Biochemist: The surface our minibinder covers is a stretch of strands and neighboring loops on a GCN5-related N-acetyltransferase from Haliscomenobacter.

The target sequence is: MTITNTPEYQLSVPQHLAISALLQECFPQYPSGRTHFRQLPQFRILATAEDGTLIGHIAVEHRMVNNAGQLLRVFGLADVCVSPDYRDKGLGANLLDYSTTLAQNTGIDALLLIAHEPEFYLKNDFLAVENECKWLFVQGDQTLGVLNRHIKGLMVKMLNGEPWRAGQLDLLGHIF

The starting binder, our first baseline, is: FSFADMLGMSIEELEEYLMSLVDEGLDEDDIKQLYNVFKNHPSLIQRFVDVAERYGPDKLEEAIFYFFYGV

This is the structural model for those sequences.
């Protein structure tokens, strides 16, 4: 098993097809044939089996956010999934460990995500947080304005030794 | 009732339907925001109906989550 990262603009056609297929398997309620369900990410973290099969995926948003006056450089993690055939083998934790190591080695202040199943992320050193969030609301092909509300399942892993702050979290862009 | 019935509702009927979902246990802030989106962008009702039909009535909270956070 090999975990790598690839800039979005450098994804090959076979990688696009493999990502689309894995996402359809993991998120059957989402539109089929897509590699993203929000804006295009900056890069992908991809886990590949020894036979070349794509078995794990994270879409990564590399951006700034404003955490109650604290400007943080973050990796926003989206569409985190593992092939059903490889679940319960620690691959999900390995993907998060890879993300953490990459973030630490490149001076990222925090990992940030929105969890449907928070128990997995709690086991991987994420904390649930209750910030009121501000973000650019995009739906389909339209910008609809700015939302300012709580996000269910918001979780953070601080990496720079600073505390996460209560108060408004401005995502400085679209949600992930 | 079918989610497609929302497409034929007046704004007043739509508000009444959506607020009835709060009585069924959905988050009131989510529902109010959904109503505001539909009031200001009626064409998005069809997009929500499409999402809700993919999830089904038993997963309506998940559909609302996708609608607010998916593209």
């Amino acid at each position: 098993m090999t975990i790598t990262n690839t800039p979005e603009y450098q994804l090959s056609v076979p990688q696009h097809l493999a990502i689309s297929a894995l996402l359809q398997e993991c998120f059957p309620q989402y539109p089929s044939g897509r590699t993203h369900f929000r804006q295009l990410p900056q890069f992908r973290i991809l886990a590949t089996a020894e036979d070349g099969t794509l078995i794990g995926h994270i879409a990564v948003e590399h951006r700034m956010v404003n955490n109650a006056g604290q400007l943080l450089r973050v990796f926003g993690l989206a569409d985190v999934c593992v092939s059903p055939d490889y679940r319960d083998k620690g691959l999900g934790a390995n993907l998060l460990d890879y993300s953490t190591t990459l973030a630490q080695n490149t001076g990222i202040d925090a990992l940030l995500l929105i969890a449907h199943e928070p128990e997995f992320y709690l086991k991987n050193d994420f904390l649930a947080v209750e910030n009121e969030c501000k973000w650019l609301f995009v739906q389909g092909d339209q910008t609809l304005g700015v939302l300012n509300r709580h996000i269910k399942g918001l979780m953070v892993k601080m990496l720079n030794g600073e505390p996460w702050r209560a108060g408004q979290l401005d995502l400085l862009g679209h949600i992930f | 009732f079918s989610f497609a019935d929302m497409l034929g509702m007046s704004i007043e009927e739509l508000e009444e339907y959506l607020m009835s979902l709060v009585d069924e246990g959905l988050d009131e802030d989510d529902i109010k925001q959904l109503y505001n989106v539909f009031k200001n962008h009626p064409s998005l009702i069809q997009r929500f109906v499409d999402v809700a039909e993919r999830y089904g009535p038993d997963k309506l909270e998940e559909a609302i989550f996708y609608f607010f956070y998916g593209v």

Structural biologist: Its third, fourth and fifth helices face that surface. All the structures and outcomes here are computed, not measured, with each design judged at its predicted interface.

Biochemist: What does p.Arg54Gln do? In helix 4, the arginine hydrogen-bonds to the backbone of target Gln29 and rests on target Pro31.

Structural biologist: It comes out behind in the prediction. The glutamine cannot be placed reliably, so losing the arginine's contacts is only a possible cause.

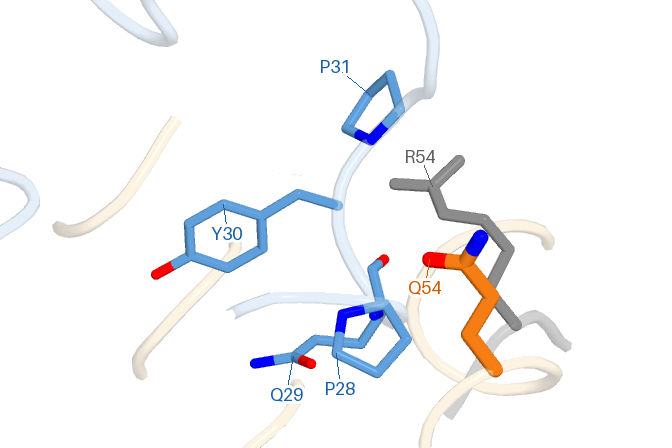
The p.Arg54Gln change near target Gln29 and Pro31, with the old side chain gray, the new one orange and target residues blue. These views use one predicted model apiece and draw its polar contacts as dashes; the discussion ignores those that don't recur across predictions.

Biochemist: And p.Phe67Tyr, in helix 5? The phenylalanine lies against target Gln139 and hydrogen-bonds to it through its own backbone.

Structural biologist: That is a poorer predicted binder. The tyrosine's placement is uncertain, but its added hydroxyl may be hard to accommodate.

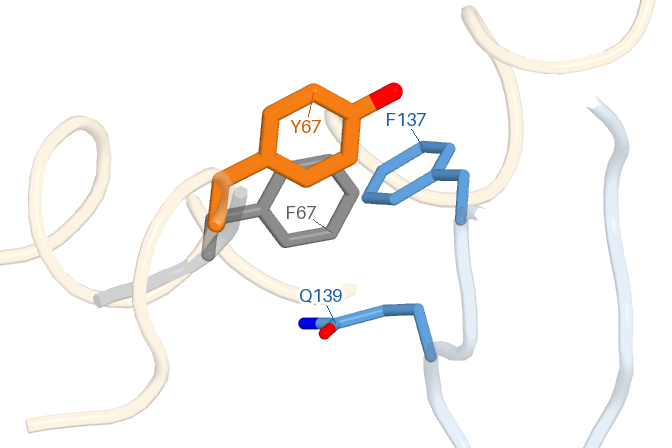
The p.Phe67Tyr change beside target Phe137 and Gln139.

Biochemist: Nearby, binder Tyr69 contacts target Trp135 and Ile175, and its backbone hydrogen-bonds to target Arg38. What about p.Tyr69Asp?

Structural biologist: It comes out about level. Aspartate keeps the backbone bond and the Ile175 contact but leaves Trp135, suggesting the ring is dispensable.

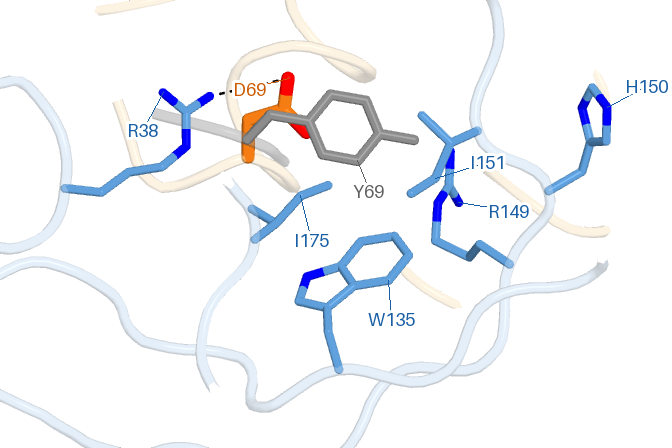
The p.Tyr69Asp change among target Arg38, Trp135 and Ile175.

Biochemist: How does p.His41Val fare? This loop histidine sits against target Leu144.

Structural biologist: The prediction is essentially unchanged. No dependable geometry emerges for the valine, so contacts cannot say why.

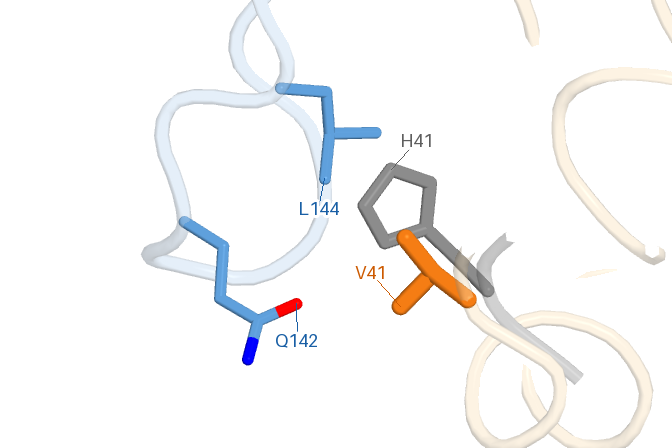
The p.His41Val change near target Gln142 and Leu144.

Biochemist: Another binder loop residue, Lys59, just grazes target Gln29. What of p.Lys59Arg?

Structural biologist: It roughly ties with the baseline. Arginine settles against Gln29, and binder Glu61 gains a salt bridge with target Lys152, but neither brings an evident benefit.

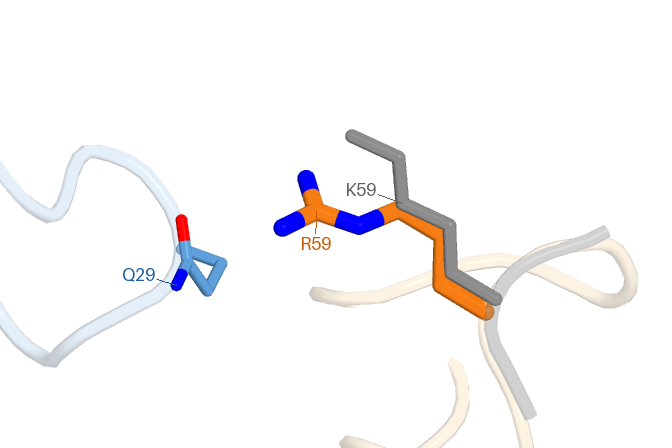
The p.Lys59Arg change beside target Gln29.

Biochemist: What about p.Tyr69Glu, replacing the tyrosine that meets target Arg38, Trp135 and Ile175?

Structural biologist: It comes out ahead in the prediction and becomes the baseline. Glutamate contacts Ile175 and Arg38, forming a salt bridge with the latter. Being one methylene longer than aspartate probably lets it reach that charge. Elsewhere, binder Gln33 hydrogen-bonds to the backbone of target Asn148, binder Arg47 hydrogen-bonds to target Gln139, and binder Phe65 meets target Lys152.

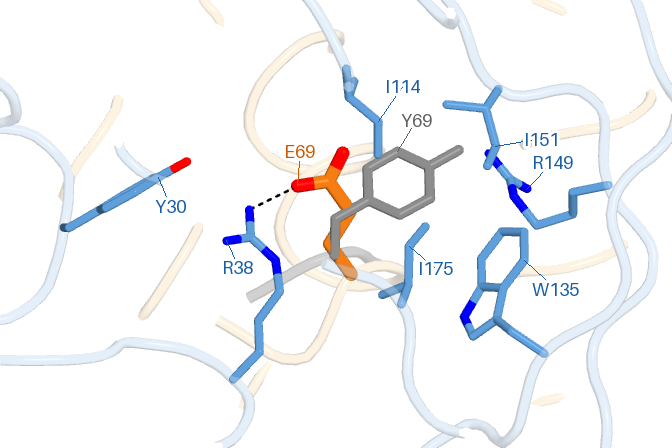
The p.Tyr69Glu change among target Arg38, Trp135, Arg149 and Ile175.

Biochemist: In this baseline, binder Phe67 lies against target Phe137 and Gln139, keeping its backbone bond. What happens with p.Phe67Ala?

Structural biologist: The design is far less likely to bind, by the model. Alanine's position is unresolved, though a methyl group presumably cannot fill the ring's space.

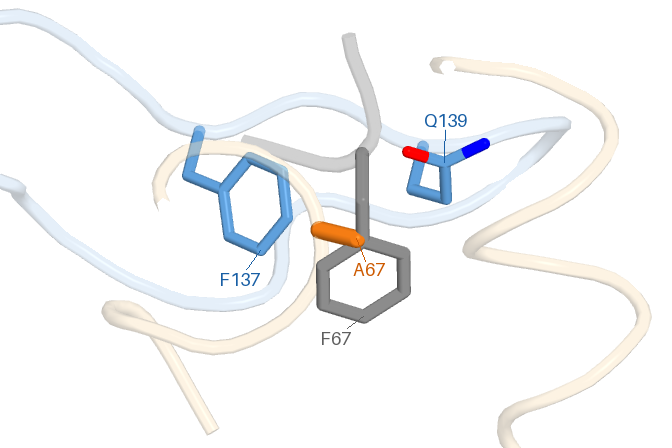
The p.Phe67Ala change beside target Phe137 and Gln139.

Biochemist: And p.Phe67Thr, replacing the same ring against target Phe137 and Gln139?

Structural biologist: That is computed to be strongly unfavorable, again without a trustworthy placement. A short, polar branch seems a poor substitute for a broad nonpolar face.

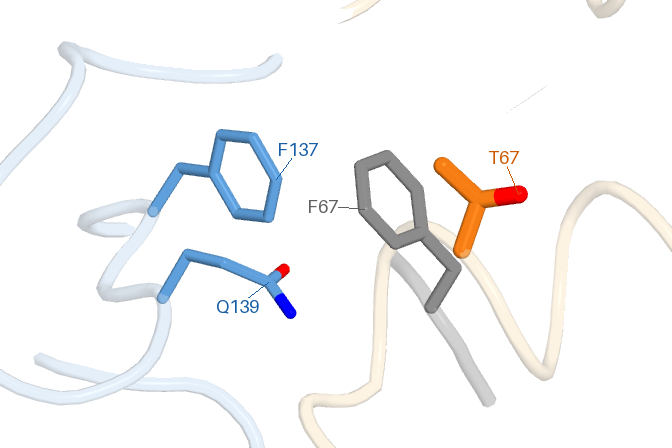
The p.Phe67Thr change beside target Phe137 and Gln139.

Biochemist: What does p.Lys59His do, where the lysine skims target Gln29?

Structural biologist: It makes little difference to the prediction. Histidine finds no lasting target contact. With lysine, arginine and histidine all comparable, this position looks peripheral.

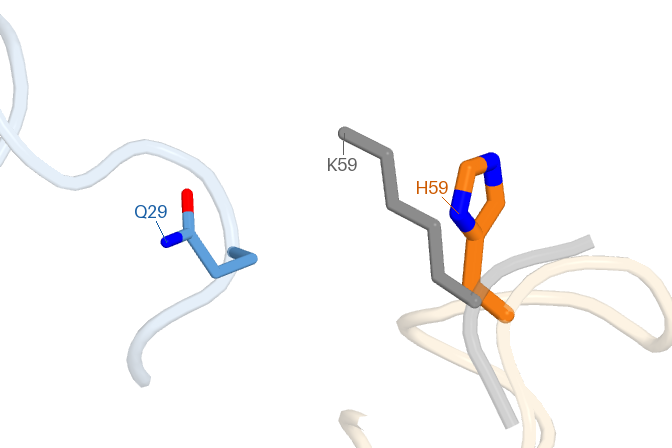
The p.Lys59His change near target Gln29.

Biochemist: Consider p.Arg54Ile/p.Phe65Asp. The arginine touches target Gln29 and Pro31, while the phenylalanine, in helix 5, leans on target Lys152.

Structural biologist: The pair is superior by the score, and both changes join the baseline. The binder shifts, with its Ile54 making no stable target contact and its Asp65 forming a salt bridge to target Arg149. Binder Glu69 also pairs with Arg149 and reaches target Trp135. Binder Gln33 trades Arg149 for target Leu147, and binder Tyr55 leaves target Gln29. An acid plausibly suits this basic patch, but neither change is tested alone, so neither gets the credit.

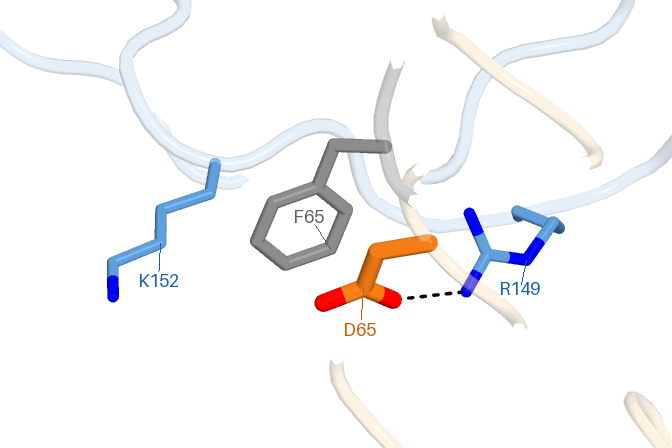
The p.Phe65Asp change beside target Arg149 and Lys152.

Biochemist: In helix 4, binder Leu44 presses on target Leu144. How does p.Leu44Ala do?

Structural biologist: It is a far better predicted binder and becomes the baseline. Alanine only brushes Leu144, but binder Val37 now contacts that leucine, and the backbone of binder Gly70 hydrogen-bonds to target Arg38. Removing bulk may let the surrounding interface seat more closely.

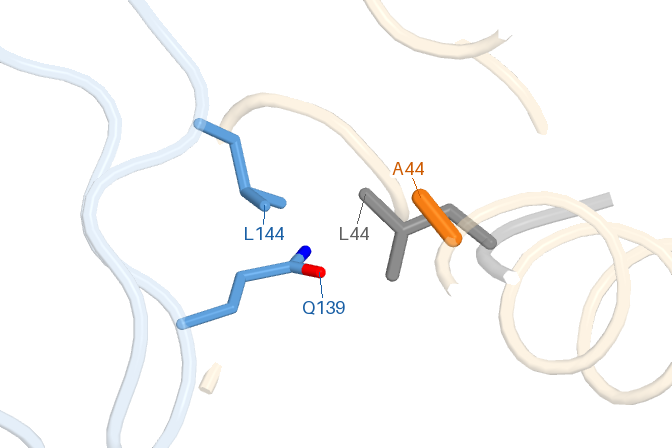
The p.Leu44Ala change near target Gln139 and Leu144.

Biochemist: Next door, binder Ser43 hardly reaches target Gln142. What about p.Ser43Asn?

Structural biologist: By the score, it is about even. Asparagine hydrogen-bonds to Gln142, while binder Asp65 loses a salt bridge it has with target Lys152 in the baseline. The effects may cancel.

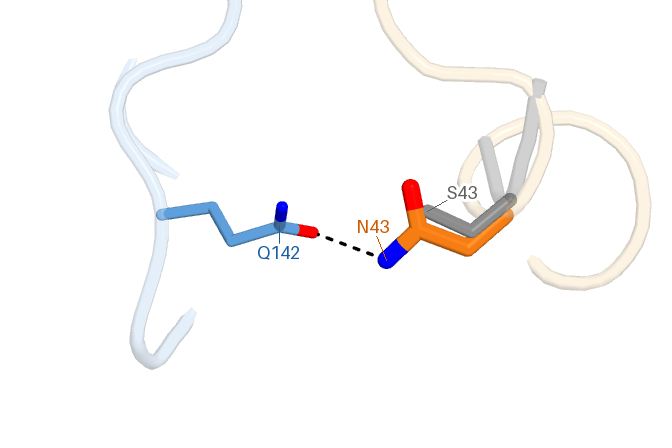
The p.Ser43Asn change beside target Gln142.

Biochemist: And p.Gln33Met, in helix 3? The glutamine rests on target Leu147 and hydrogen-bonds to the backbone of target Asn148.

Structural biologist: The change is computed to be unfavorable. Methionine lies along target Leu147, Asn148 and Arg149 but lacks the hydrogen bond, suggesting that the amide matters more than extra packing.

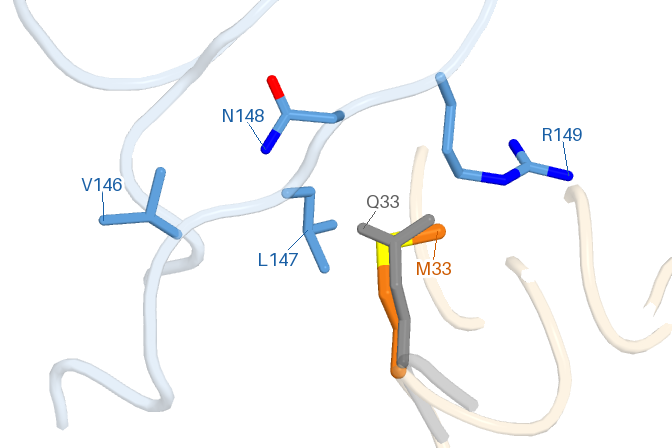
The p.Gln33Met change along target Leu147, Asn148 and Arg149.

Biochemist: What of p.Gly70Trp, in the binder's tail, where the glycine backbone bonds to target Arg38?

Structural biologist: It is inferior by the score. Tryptophan contacts target Tyr30 and Arg38, but the backbone bond disappears and binder Val71 comes off Tyr30. The large ring probably displaces the tail.

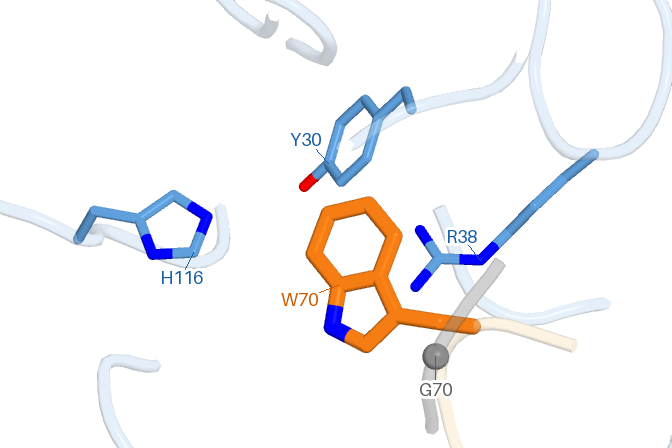
The p.Gly70Trp change among target Tyr30, Arg38 and His116.

Biochemist: How about p.Gln33Thr/p.Phe67Leu? The glutamine engages target Leu147 and Asn148; the phenylalanine meets target Phe137 and bonds through its backbone to target Gln139.

Structural biologist: That design falls far behind in the prediction. Threonine scarcely reaches Leu147, and leucine keeps the backbone bond but loses Phe137. Binder Gly70 also loses its bond to target Arg38, and binder Val71 leaves target Phe37. Both replacements may be too small, though their effects cannot be separated.

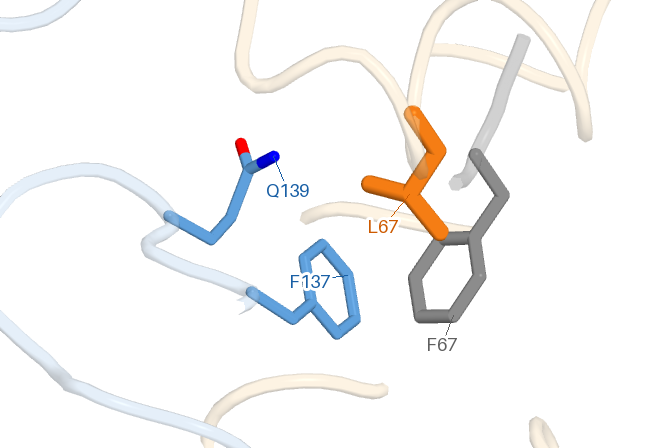
The p.Phe67Leu change beside target Phe137 and Gln139.

Biochemist: In helix 3, binder Val37 nestles against target Phe137 and Leu144. What does p.Val37Tyr do?

Structural biologist: By the model, it is much less likely to bind. Tyrosine keeps those partners, adds target Leu147 and hydrogen-bonds to the backbone of target Val146. Other contacts appear too, including a bond from binder His41 to the backbone of target Leu144. However, binder Gln33 abandons target Leu147 and Asn148 for Arg149, and binder Gly70 loses its bond to target Arg38. The ring seems to win its contacts by disturbing more useful ones.

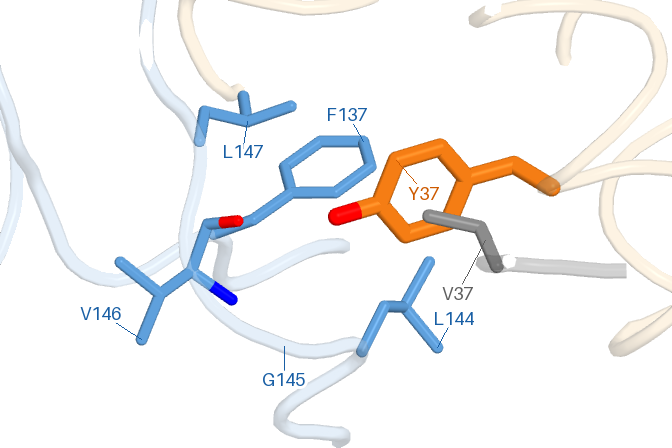
The p.Val37Tyr change among target Phe137, Leu144, Val146 and Leu147.

Biochemist: And p.Arg47Glu/p.Phe68Leu? The helix 4 arginine lies against target Gln139 and hydrogen-bonds to it; the helix 5 phenylalanine contacts target Phe137, Leu147 and Arg149.

Structural biologist: Together they give a far poorer predicted binder. Leucine retains the ring's partners, but glutamate has no persistent target contact. The backbone bonds from binder Phe67 to target Gln139 and from binder Gly70 to target Arg38 also vanish. The charge reversal, the smaller hydrophobic group or both could be responsible.

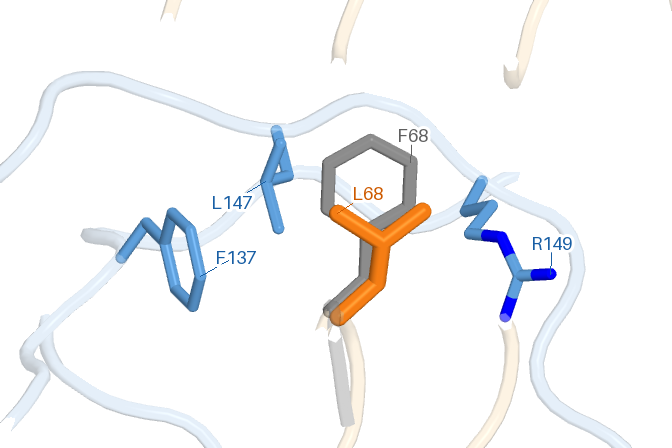
The p.Phe68Leu change among target Phe137, Leu147 and Arg149.

Biochemist: What happens with p.Ala44Gly, where the alanine lightly brushes target Leu144?

Structural biologist: It is on a par in the prediction, so alanine stays. Glycine makes no consistent target contact. Binder Gln33, Ser43 and Arg47 gain interactions with target Asn148, Gln142 and the Gln139 backbone, respectively, while binder Asp65 loses its bridge to target Lys152. Being small appears to matter more here than touching the target.

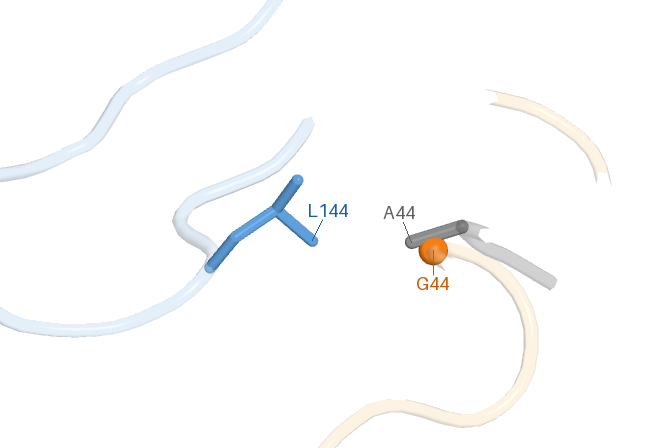
The p.Ala44Gly change near target Leu144.

Biochemist: Which design is best overall?

Structural biologist: The one carrying p.Leu44Ala/p.Arg54Ile/p.Phe65Asp/p.Tyr69Glu. It comes out far ahead of the start in the prediction, and its interface is modelled with confidence.

Its sequence is: FSFADMLGMSIEELEEYLMSLVDEGLDEDDIKQLYNVFKNHPSAIQRFVDVAEIYGPDKLEEAIDYFFEGV

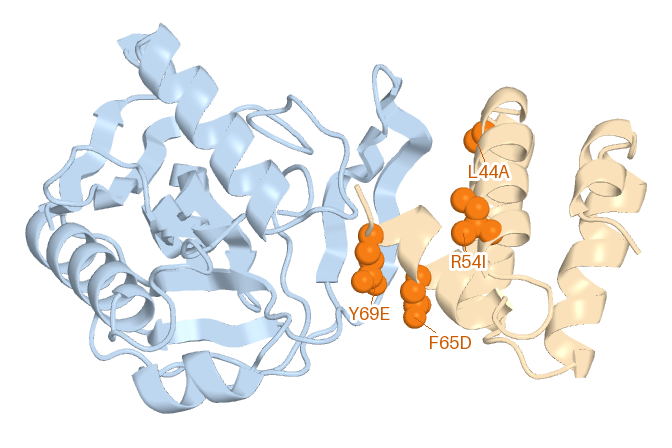
The whole final complex, with the target pale blue, the binder pale orange and side chains that differ from the start as orange spheres.

Biochemist: So what does this target want from a binder?

Structural biologist: The predictions favor a fitted nonpolar center, with binder Val37, Phe67 and Phe68 covering target Phe137, Leu144 and Leu147, and a small residue at binder position 44. The case for phenylalanine is clearest at 67, since 68 changes only as part of a pair.

Around that center, they favor acids facing the target's basic residues. Binder Asp30, Asp65 and Glu69 all pair with target Arg149, and Asp65 also with target Lys152, although only the glutamate's benefit is isolated. The favored design also keeps hydrogen bonds from binder Gln33 to the target Asn148 backbone, from binder Arg47 and the Phe67 backbone to target Gln139, and from the binder Gly70 backbone to target Arg38.

Binder positions 41, 43 and 59 tolerate the changes tried. The predictions argue against bulky residues at 37, 44 and 70, methionine at 33, and replacing Phe67, even where a new side chain makes more contacts of its own.